Substitutions in a nanobody against a polyhydroxyalkanoic acid system protein

The target was a polyhydroxyalkanoic acid system protein from Pseudobdellovibrionaceae.

Target sequence: MPKFKFDLQAPLDSATAYNKIKTLLSGENDFKKFDPKVSCNFDDPSKKCNIQGSQFKANLAIQPQDSNSSKIAIEVEVPLALSLFKGKIQEAIEKNLKRIL

Starting nanobody, numbered sequentially along the chain: QVQLQESGGGLVQAGGSLRLSCTTSGFTSGVSAISWFRQAPGEEREFVGAIALSDDSTTYADSVKGRFTISRDNAKNTFYLQMNSLKTEDTAVYYCAKLELREIQAILRLFDYWGQGTQVTVSS

Predicted complex (target, then binder):
């Protein structure tokens, strides 16, 4: 499956950003509505999330930047048929994360 | 709702060429891509290639890259699969399918509407 990577900056320390992302992914969300088999695994000490869907994988790592900011490193794996739309996929992920960060 | 119909299948010798057609009927609003899949007897359906309707960009499976080309005839809402340098392993039923992307489902849902398929047989 093709991979692509991007970063997102957050004006939050890494612990706060991680907890907000974990809350988003653990609650009711549109991913679970459209892909009920999606699972999320969290590694709290490392502030990493692994998301496993029926047709995709994603990894997020929340890294400290400054005392009040963090970088979210995002890696997404999609089927080849979706590789034409990686720009739209990245925009959707950024939009959803920015709402909470 | 878009309806899809494949045509152009047949028997061809190895090394030969064949062009398949996928004709759309109805509105294409909401359709993000048209793709080709194939299925040989006793095998799972395999992705061949796709064309994005927004900009006509294409992608292909490694097994067909350089030999197959997807194109579009805007005047007729027809999509083509040009198959060159055909091999016996290209023998399959070929399907076209539509991909509809919704903003949040861009990574969740693949093709949900298929044609009936057209048989391609490549003889040695």
């Amino acid at each position: 499956m093709p991979k692509f990577k991007f970063d997102l900056q957050a004006p939050l320390d890494s612990a706060t950003a991680y907890n907000k992302i974990k809350t988003l992914l653990s609650g009711e969300n549109d991913f679970k509505k459209f892909d009920p088999k999606v699972s999320c695994n969290f590694d709290d000490p490392s502030k990493k999330c692994n998301i496993q869907g029926s047709q995709f994988k994603a990894n997020l790592a929340i890294q400290p930047q400054d005392s009040n900011s963090s970088k979210i490193a995002i890696e997404v794996e999609v089927p080849l048929a979706l590789s034409l739309f990686k720009g739209k996929i990245q925009e959707a992920i950024e939009k959803n994360l920015k709402r909470i960060l | 709702q878009v309806q899809l119909q494949e045509s152009g299948g047949g028997l061809v010798q190895a090394g030969g060429s064949l062009r398949l057609s996928c004709t759309t009927s109805g509105f294409t609003s909401g359709v993000s891509a048209i793709s080709w899949f194939r299925q040989a007897p006793g095998e799972e359906r395999e992705f061949v290639g796709a064309i994005a309707l927004s900009d006509d960009s294409t992608t292909y499976a490694d097994s067909v890259k350089g030999r197959f080309t997807i194109s579009r005839d805007n005047a007729k809402n027809t999509f083509y699969l040009q198959m060159n340098s055909l091999k016996t392993e290209d023998t399959a039923v070929y399907y076209c399918a539509k991909l509809e992307l919704r903003e949040i489902q861009a990574i969740l849902r693949l093709f949900d509407y298929w044609g009936q398929g057209t048989q391609v047989t490549v003889s040695s």

All structures and outcomes here were computed predictions, not laboratory measurements.

The starting nanobody was the first template, meaning the best design so far. The first variant carried I51P/L108F. In CDR2, I51 grazed target L84, while L108 in CDR3 lay against target F34 and D35. Predicted binding was impaired, and no reliable pose emerged. Proline may have distorted the backbone, or phenylalanine may have crowded its neighbours, but the effects could not be separated.

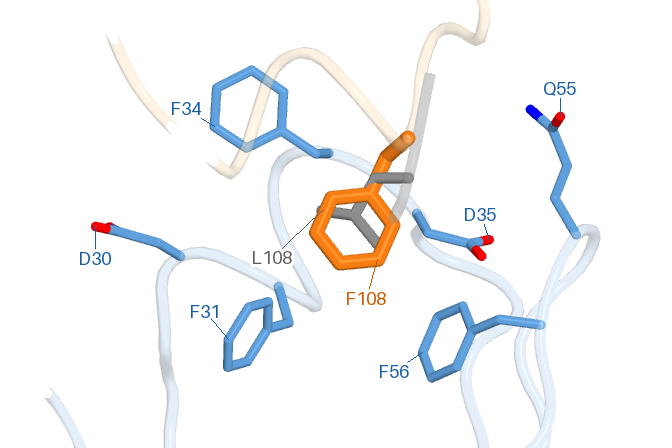
L108F near target F34 and D35, with the old side chain gray, the new one orange and target residues blue. In every panel, a dashed line is a polar contact in that particular model; some don't hold up in repeat predictions, and the text doesn't count them.

L110I changed a CDR3 leucine that touched target Q55, P79 and L82. This binder was predicted to stick about as well as the template, which was kept. Isoleucine retained Q55 and L82 but lost P79, while binder R109 gained target F34, apparently an even trade.

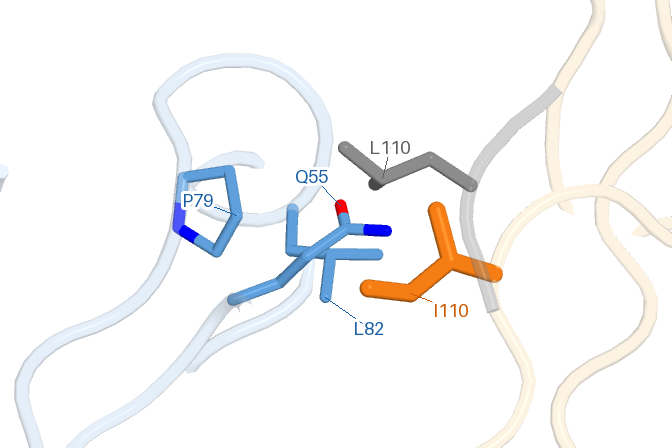
L110I beside target Q55, P79 and L82.

Q105G removed a CDR3 side chain that rested on target F34. With it in place, predicted binding rose sharply, and the variant became the template. Glycine made no steady contact, but the pose shifted. Binder V31 and E103 reached target K88, and binder T59 reached target L80, while binder S32 and A52 left target F85 and binder L108 left target F34. Glycine's small size and backbone freedom probably let the loop settle differently.

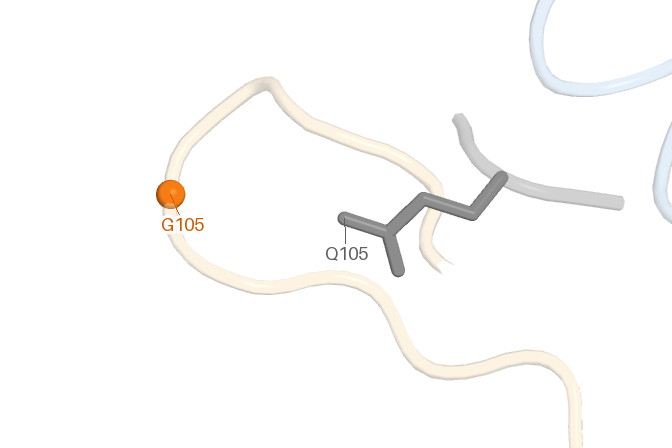
Q105G, with the earlier binder laid onto the variant's pose.

A106R replaced a CDR3 alanine at the fringe of target D30, N96 and R99. The prediction put this variant ahead of the template, and it was carried forward. R106 made a backbone hydrogen bond to target N96 and lay along target R99, while binder R109 picked up target F34. These gains seemed to outweigh the cost of bringing two positive arginines together.

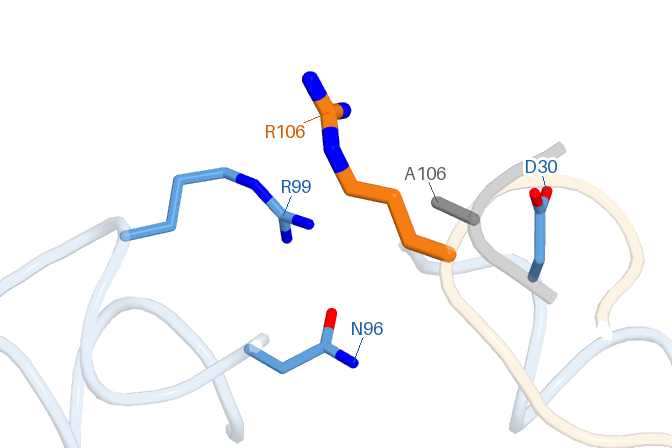
A106R beside target D30, N96 and R99.

L99Y altered a CDR3 leucine that sat against target F85. In the model, this variant engaged the target less strongly than the template did. Tyrosine still touched F85, so the contacts did not explain the loss; its larger, more polar side chain may have fitted less well.

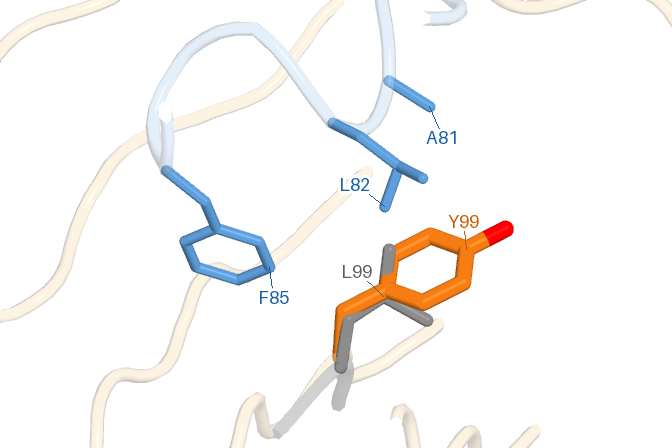
L99Y near target A81, L82 and F85.

A33S/L99G changed two residues that leaned on target F85, one from CDR1 and one from CDR3. Computed binding was severely impaired, and the binder could not be placed with confidence. Adding a hydroxyl while deleting a leucine side chain plausibly spoiled the nonpolar surroundings of that ring, though neither substitution could be blamed alone.

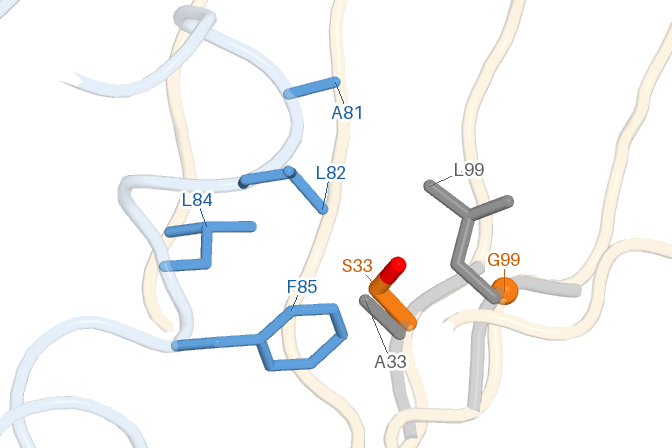
A33S/L99G near target A81, L82, L84 and F85.

E103I replaced a CDR3 glutamate that lay against target K88 and formed salt bridges with it and target K95. The resulting binder was expected to stick less well than the template. Isoleucine touched target K88, E91 and A92, and nearby contacts rearranged, including a new salt bridge from binder R106 to target D30. This apparently did not repay the loss of both lysine salt bridges and some packing by binder I107 and L108.

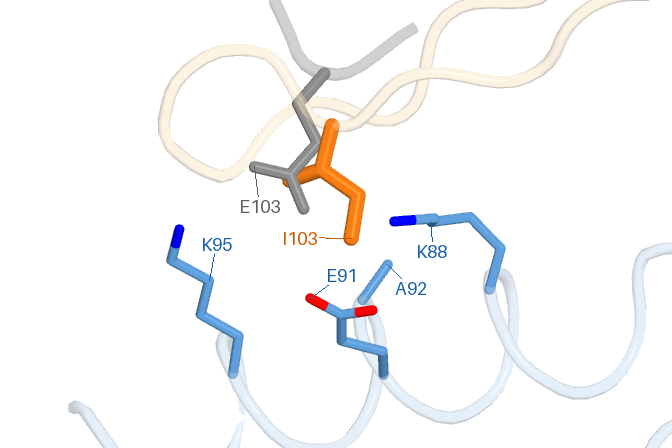
E103I among target K88, E91, A92 and K95.

A52L/T58L altered CDR2, where A52 contacted target L84 and T58 only brushed it. With both leucines in place, predicted binding rose, and this variant became the template. L52 spanned target L84 and F85, whereas L58 stayed peripheral. Fuller coverage of the hydrophobic loop by L52 was a plausible reason, but neither substitution was tried alone.

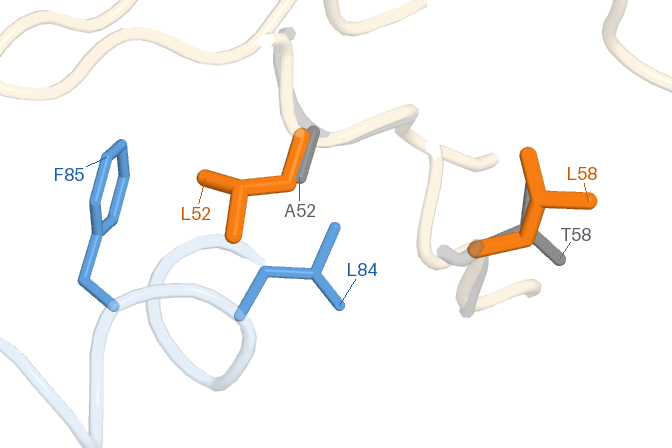
A52L/T58L beside target L84 and F85.

A50Y enlarged a CDR2 alanine that scarcely reached target L84. The variant came out far behind the template in the prediction, with no dependable pose. There was probably too little room for a tyrosine ring, since a residue with few contacts need not have empty space around it.

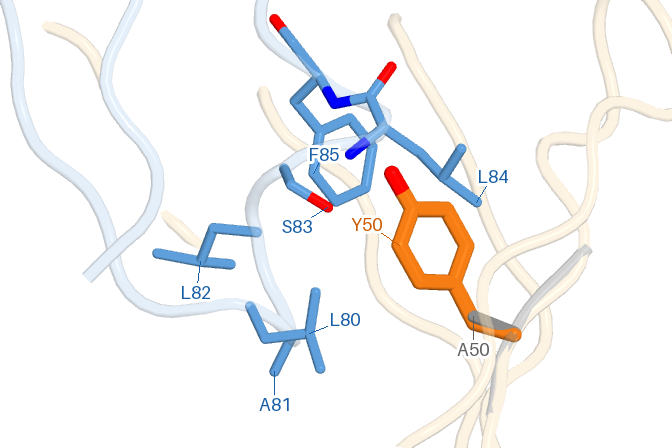
A50Y laid onto the template's pose, near target residues L80 through F85.

L101W changed a CDR3 leucine touching target F85 and K88. The modelled variant engaged the target less strongly than the template did. Tryptophan kept only F85, binder E103 stopped packing against target K88, and binder R106 lost its hydrogen bond to target N96. The bulky ring may have nudged the loop out of position.

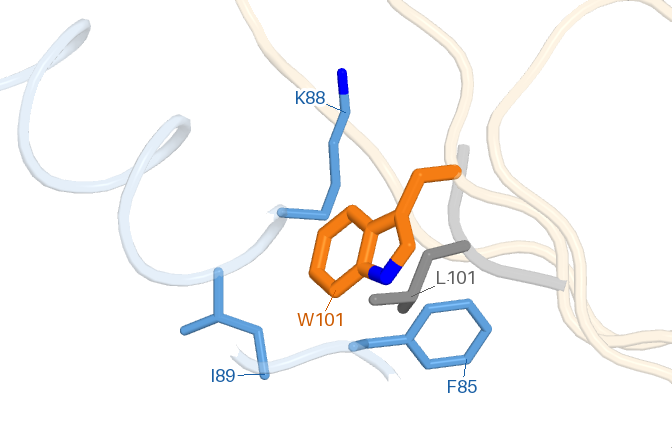
L101W near target F85, K88 and I89.

In V31I/T59F, the CDR1 valine had contacted target F85 and K88, and the CDR2 threonine target L84. Predicted binding was greatly impaired. Both new residues kept those partners, but packing shifted elsewhere: some contacts formed, while binder framework residues F37 and F47 both lost target A81. The added bulk may have changed how the nanobody sat.

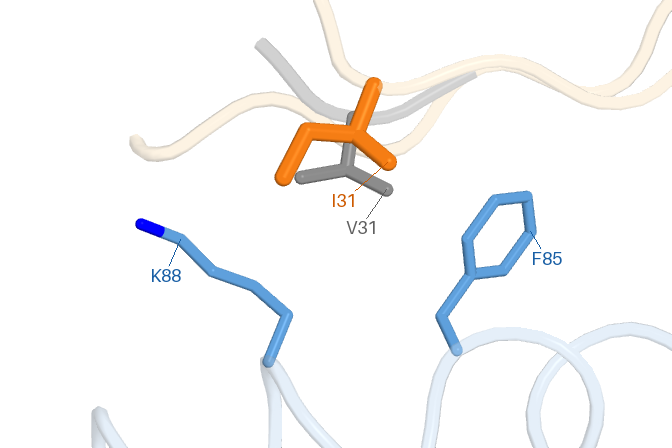
V31I from the V31I/T59F variant, beside target F85 and K88.

S32V replaced a CDR1 serine that only skimmed target F85. This binder was predicted to hold on about as well as the template and was not adopted. Valine remained just as marginal, so its nonpolar surface presumably found little to cover.

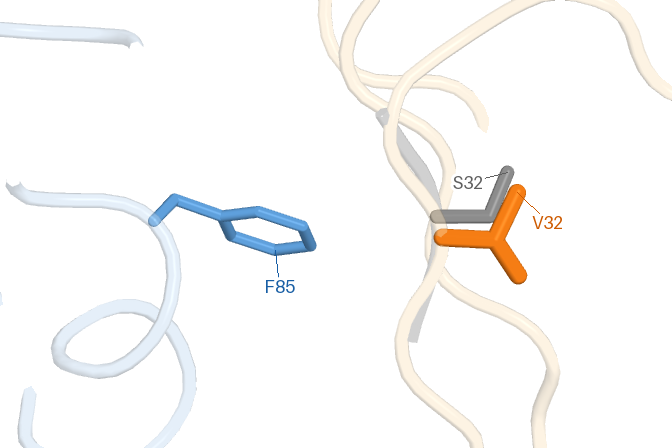
S32V near target F85.

S57V/R109W changed a CDR2 serine at the edge of target L84 and a CDR3 arginine resting on target F34. With the pair in place, computed binding fell. Valine now pressed against L84 and tryptophan kept F34, but binder E103 lost its packing against target K88. The extra hydrophobic contact perhaps came at a cost to the fit of CDR3, with each substitution's share unknown.

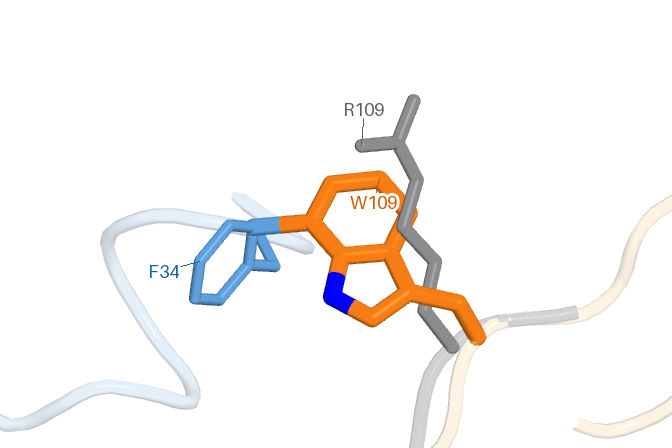
R109W beside target F34.

V31I was then tried alone, at the valine touching target F85 and K88. It came out about level in the prediction, and the template stayed. Isoleucine kept both contacts. This pointed to T59F, alone or in combination with V31I, as the source of that pair's large loss.

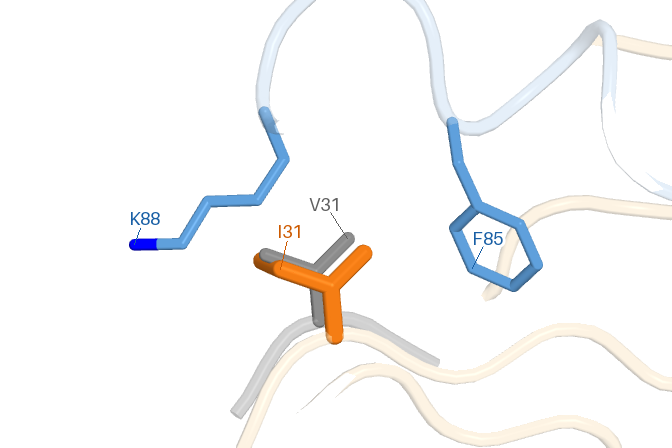
V31I alone, beside target F85 and K88.

L99G by itself removed the binder leucine lying against target F85. The variant was predicted to engage the target less strongly than the template did. Glycine hardly reached the ring and probably left a gap. With tyrosine also disfavored, leucine seemed well sized for the site. The steeper fall with A33S/L99G suggested an added cost from A33S, although the templates differed.

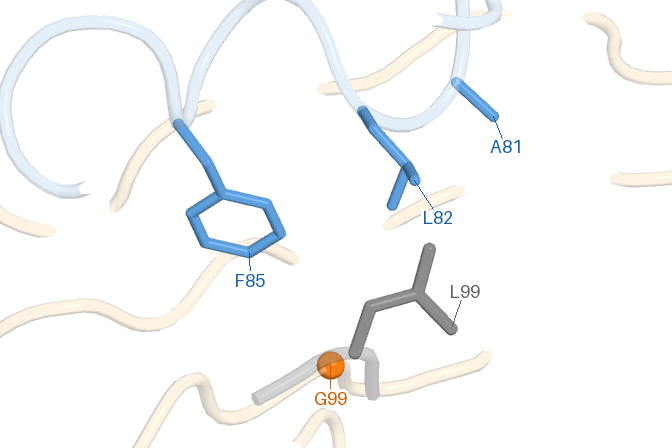
L99G near target A81, L82 and F85.

T59D/R106G replaced the threonine contacting target L84 and the arginine contacting target N96 and R99. Modelled binding was heavily impaired. Aspartate kept L84 and added a hydrogen bond to target S83, but glycine only grazed N96, and binder E103 lost its salt bridge and packing with target K88. Weaker anchoring of CDR3, a charge beside the hydrophobic loop, or both could have been responsible.

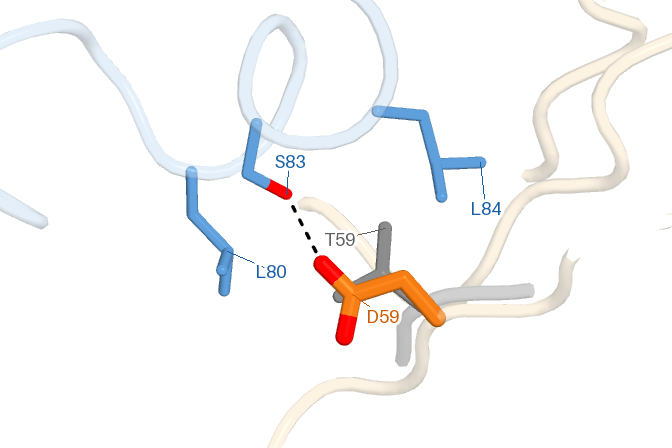
T59D near target L80, S83 and L84.

S32E put a charge in place of the serine at the margin of target F85. The binder bearing it was expected to stick about as well as the template, which was retained. Like valine, glutamate made almost no contact, suggesting a tolerant position.

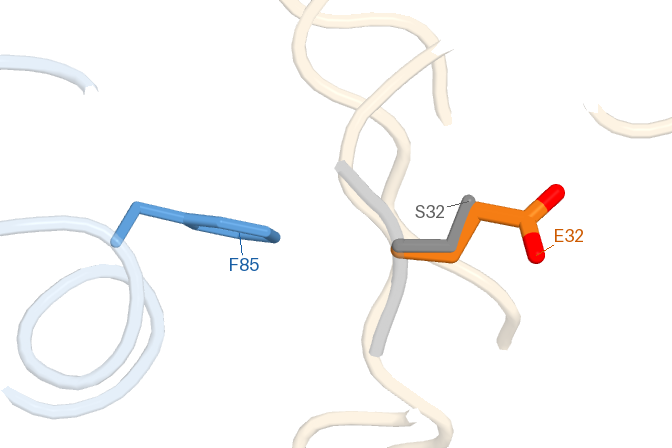
S32E near target F85.

L110W enlarged a CDR3 leucine that by then contacted only target L82. With tryptophan in place, predicted binding fell. W110 reached target F34 and F85 as well as L82, but binder L52 lost its hold on F85. The ring may have gained its partners by disturbing packing that already fitted well.

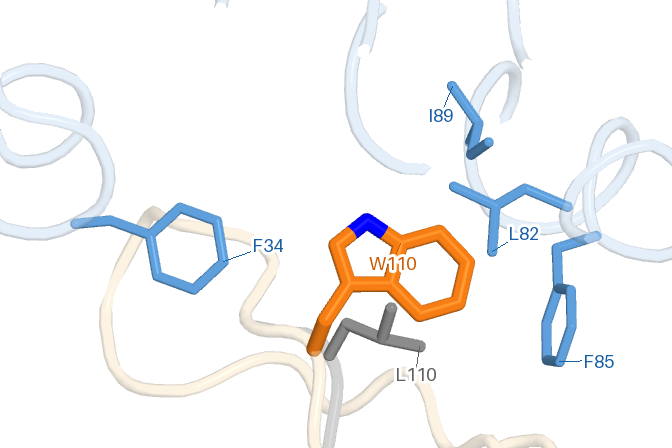
L110W among target F34, L82, F85 and I89.

The best design overall carried A52L/T58L/Q105G/A106R. Its predicted binding was far better than that of the start, and its interface was modelled with moderate confidence.

Final sequence: QVQLQESGGGLVQAGGSLRLSCTTSGFTSGVSAISWFRQAPGEEREFVGAILLSDDSLTYADSVKGRFTISRDNAKNTFYLQMNSLKTEDTAVYYCAKLELREIGRILRLFDYWGQGTQVTVSS

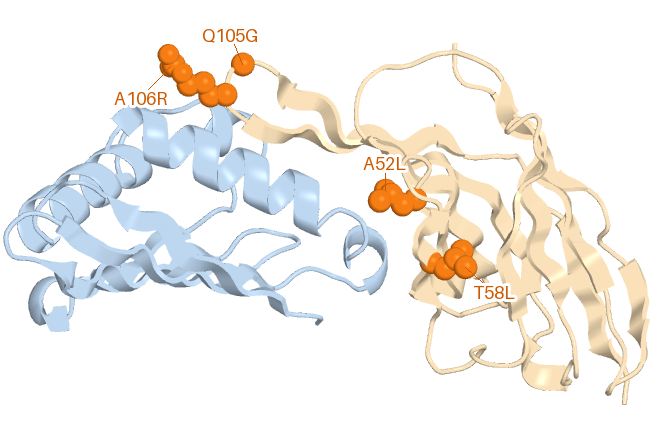
The whole final complex, with the target pale blue, the binder pale orange and side chains that differ from the start as orange spheres.

Taken together, the predictions favored a snug nonpolar surface around target L84 and F85, supplied by binder V31, A33, L99 and L101, along with T59 and L52 (introduced together with L58). Binder F37, F47 and L110 covered the adjoining target stretch from L80 to L82. Along the target's other helical surfaces, the favored CDR3 had glutamate at 103 to pair with target K88 and K95, glycine at 105, and arginine at 106 against target N96 and R99. Binder I107 and R109 met target F34, and binder L108 met target K88, I89 and A92.

The predictions tolerated isoleucine at binder positions 31 and 110, and valine or glutamate at 32, without clear gain. They disfavored removing the side chain at 99, trading the charge at 103 for isoleucine, and placing large aromatic rings at 50, 99, 101, 110 and probably 59. Variants with aromatics at 108 or 109 also fell behind, though each carried a second substitution. Near this target's hydrophobic loop, aliphatic side chains of fitting size were favored over added bulk.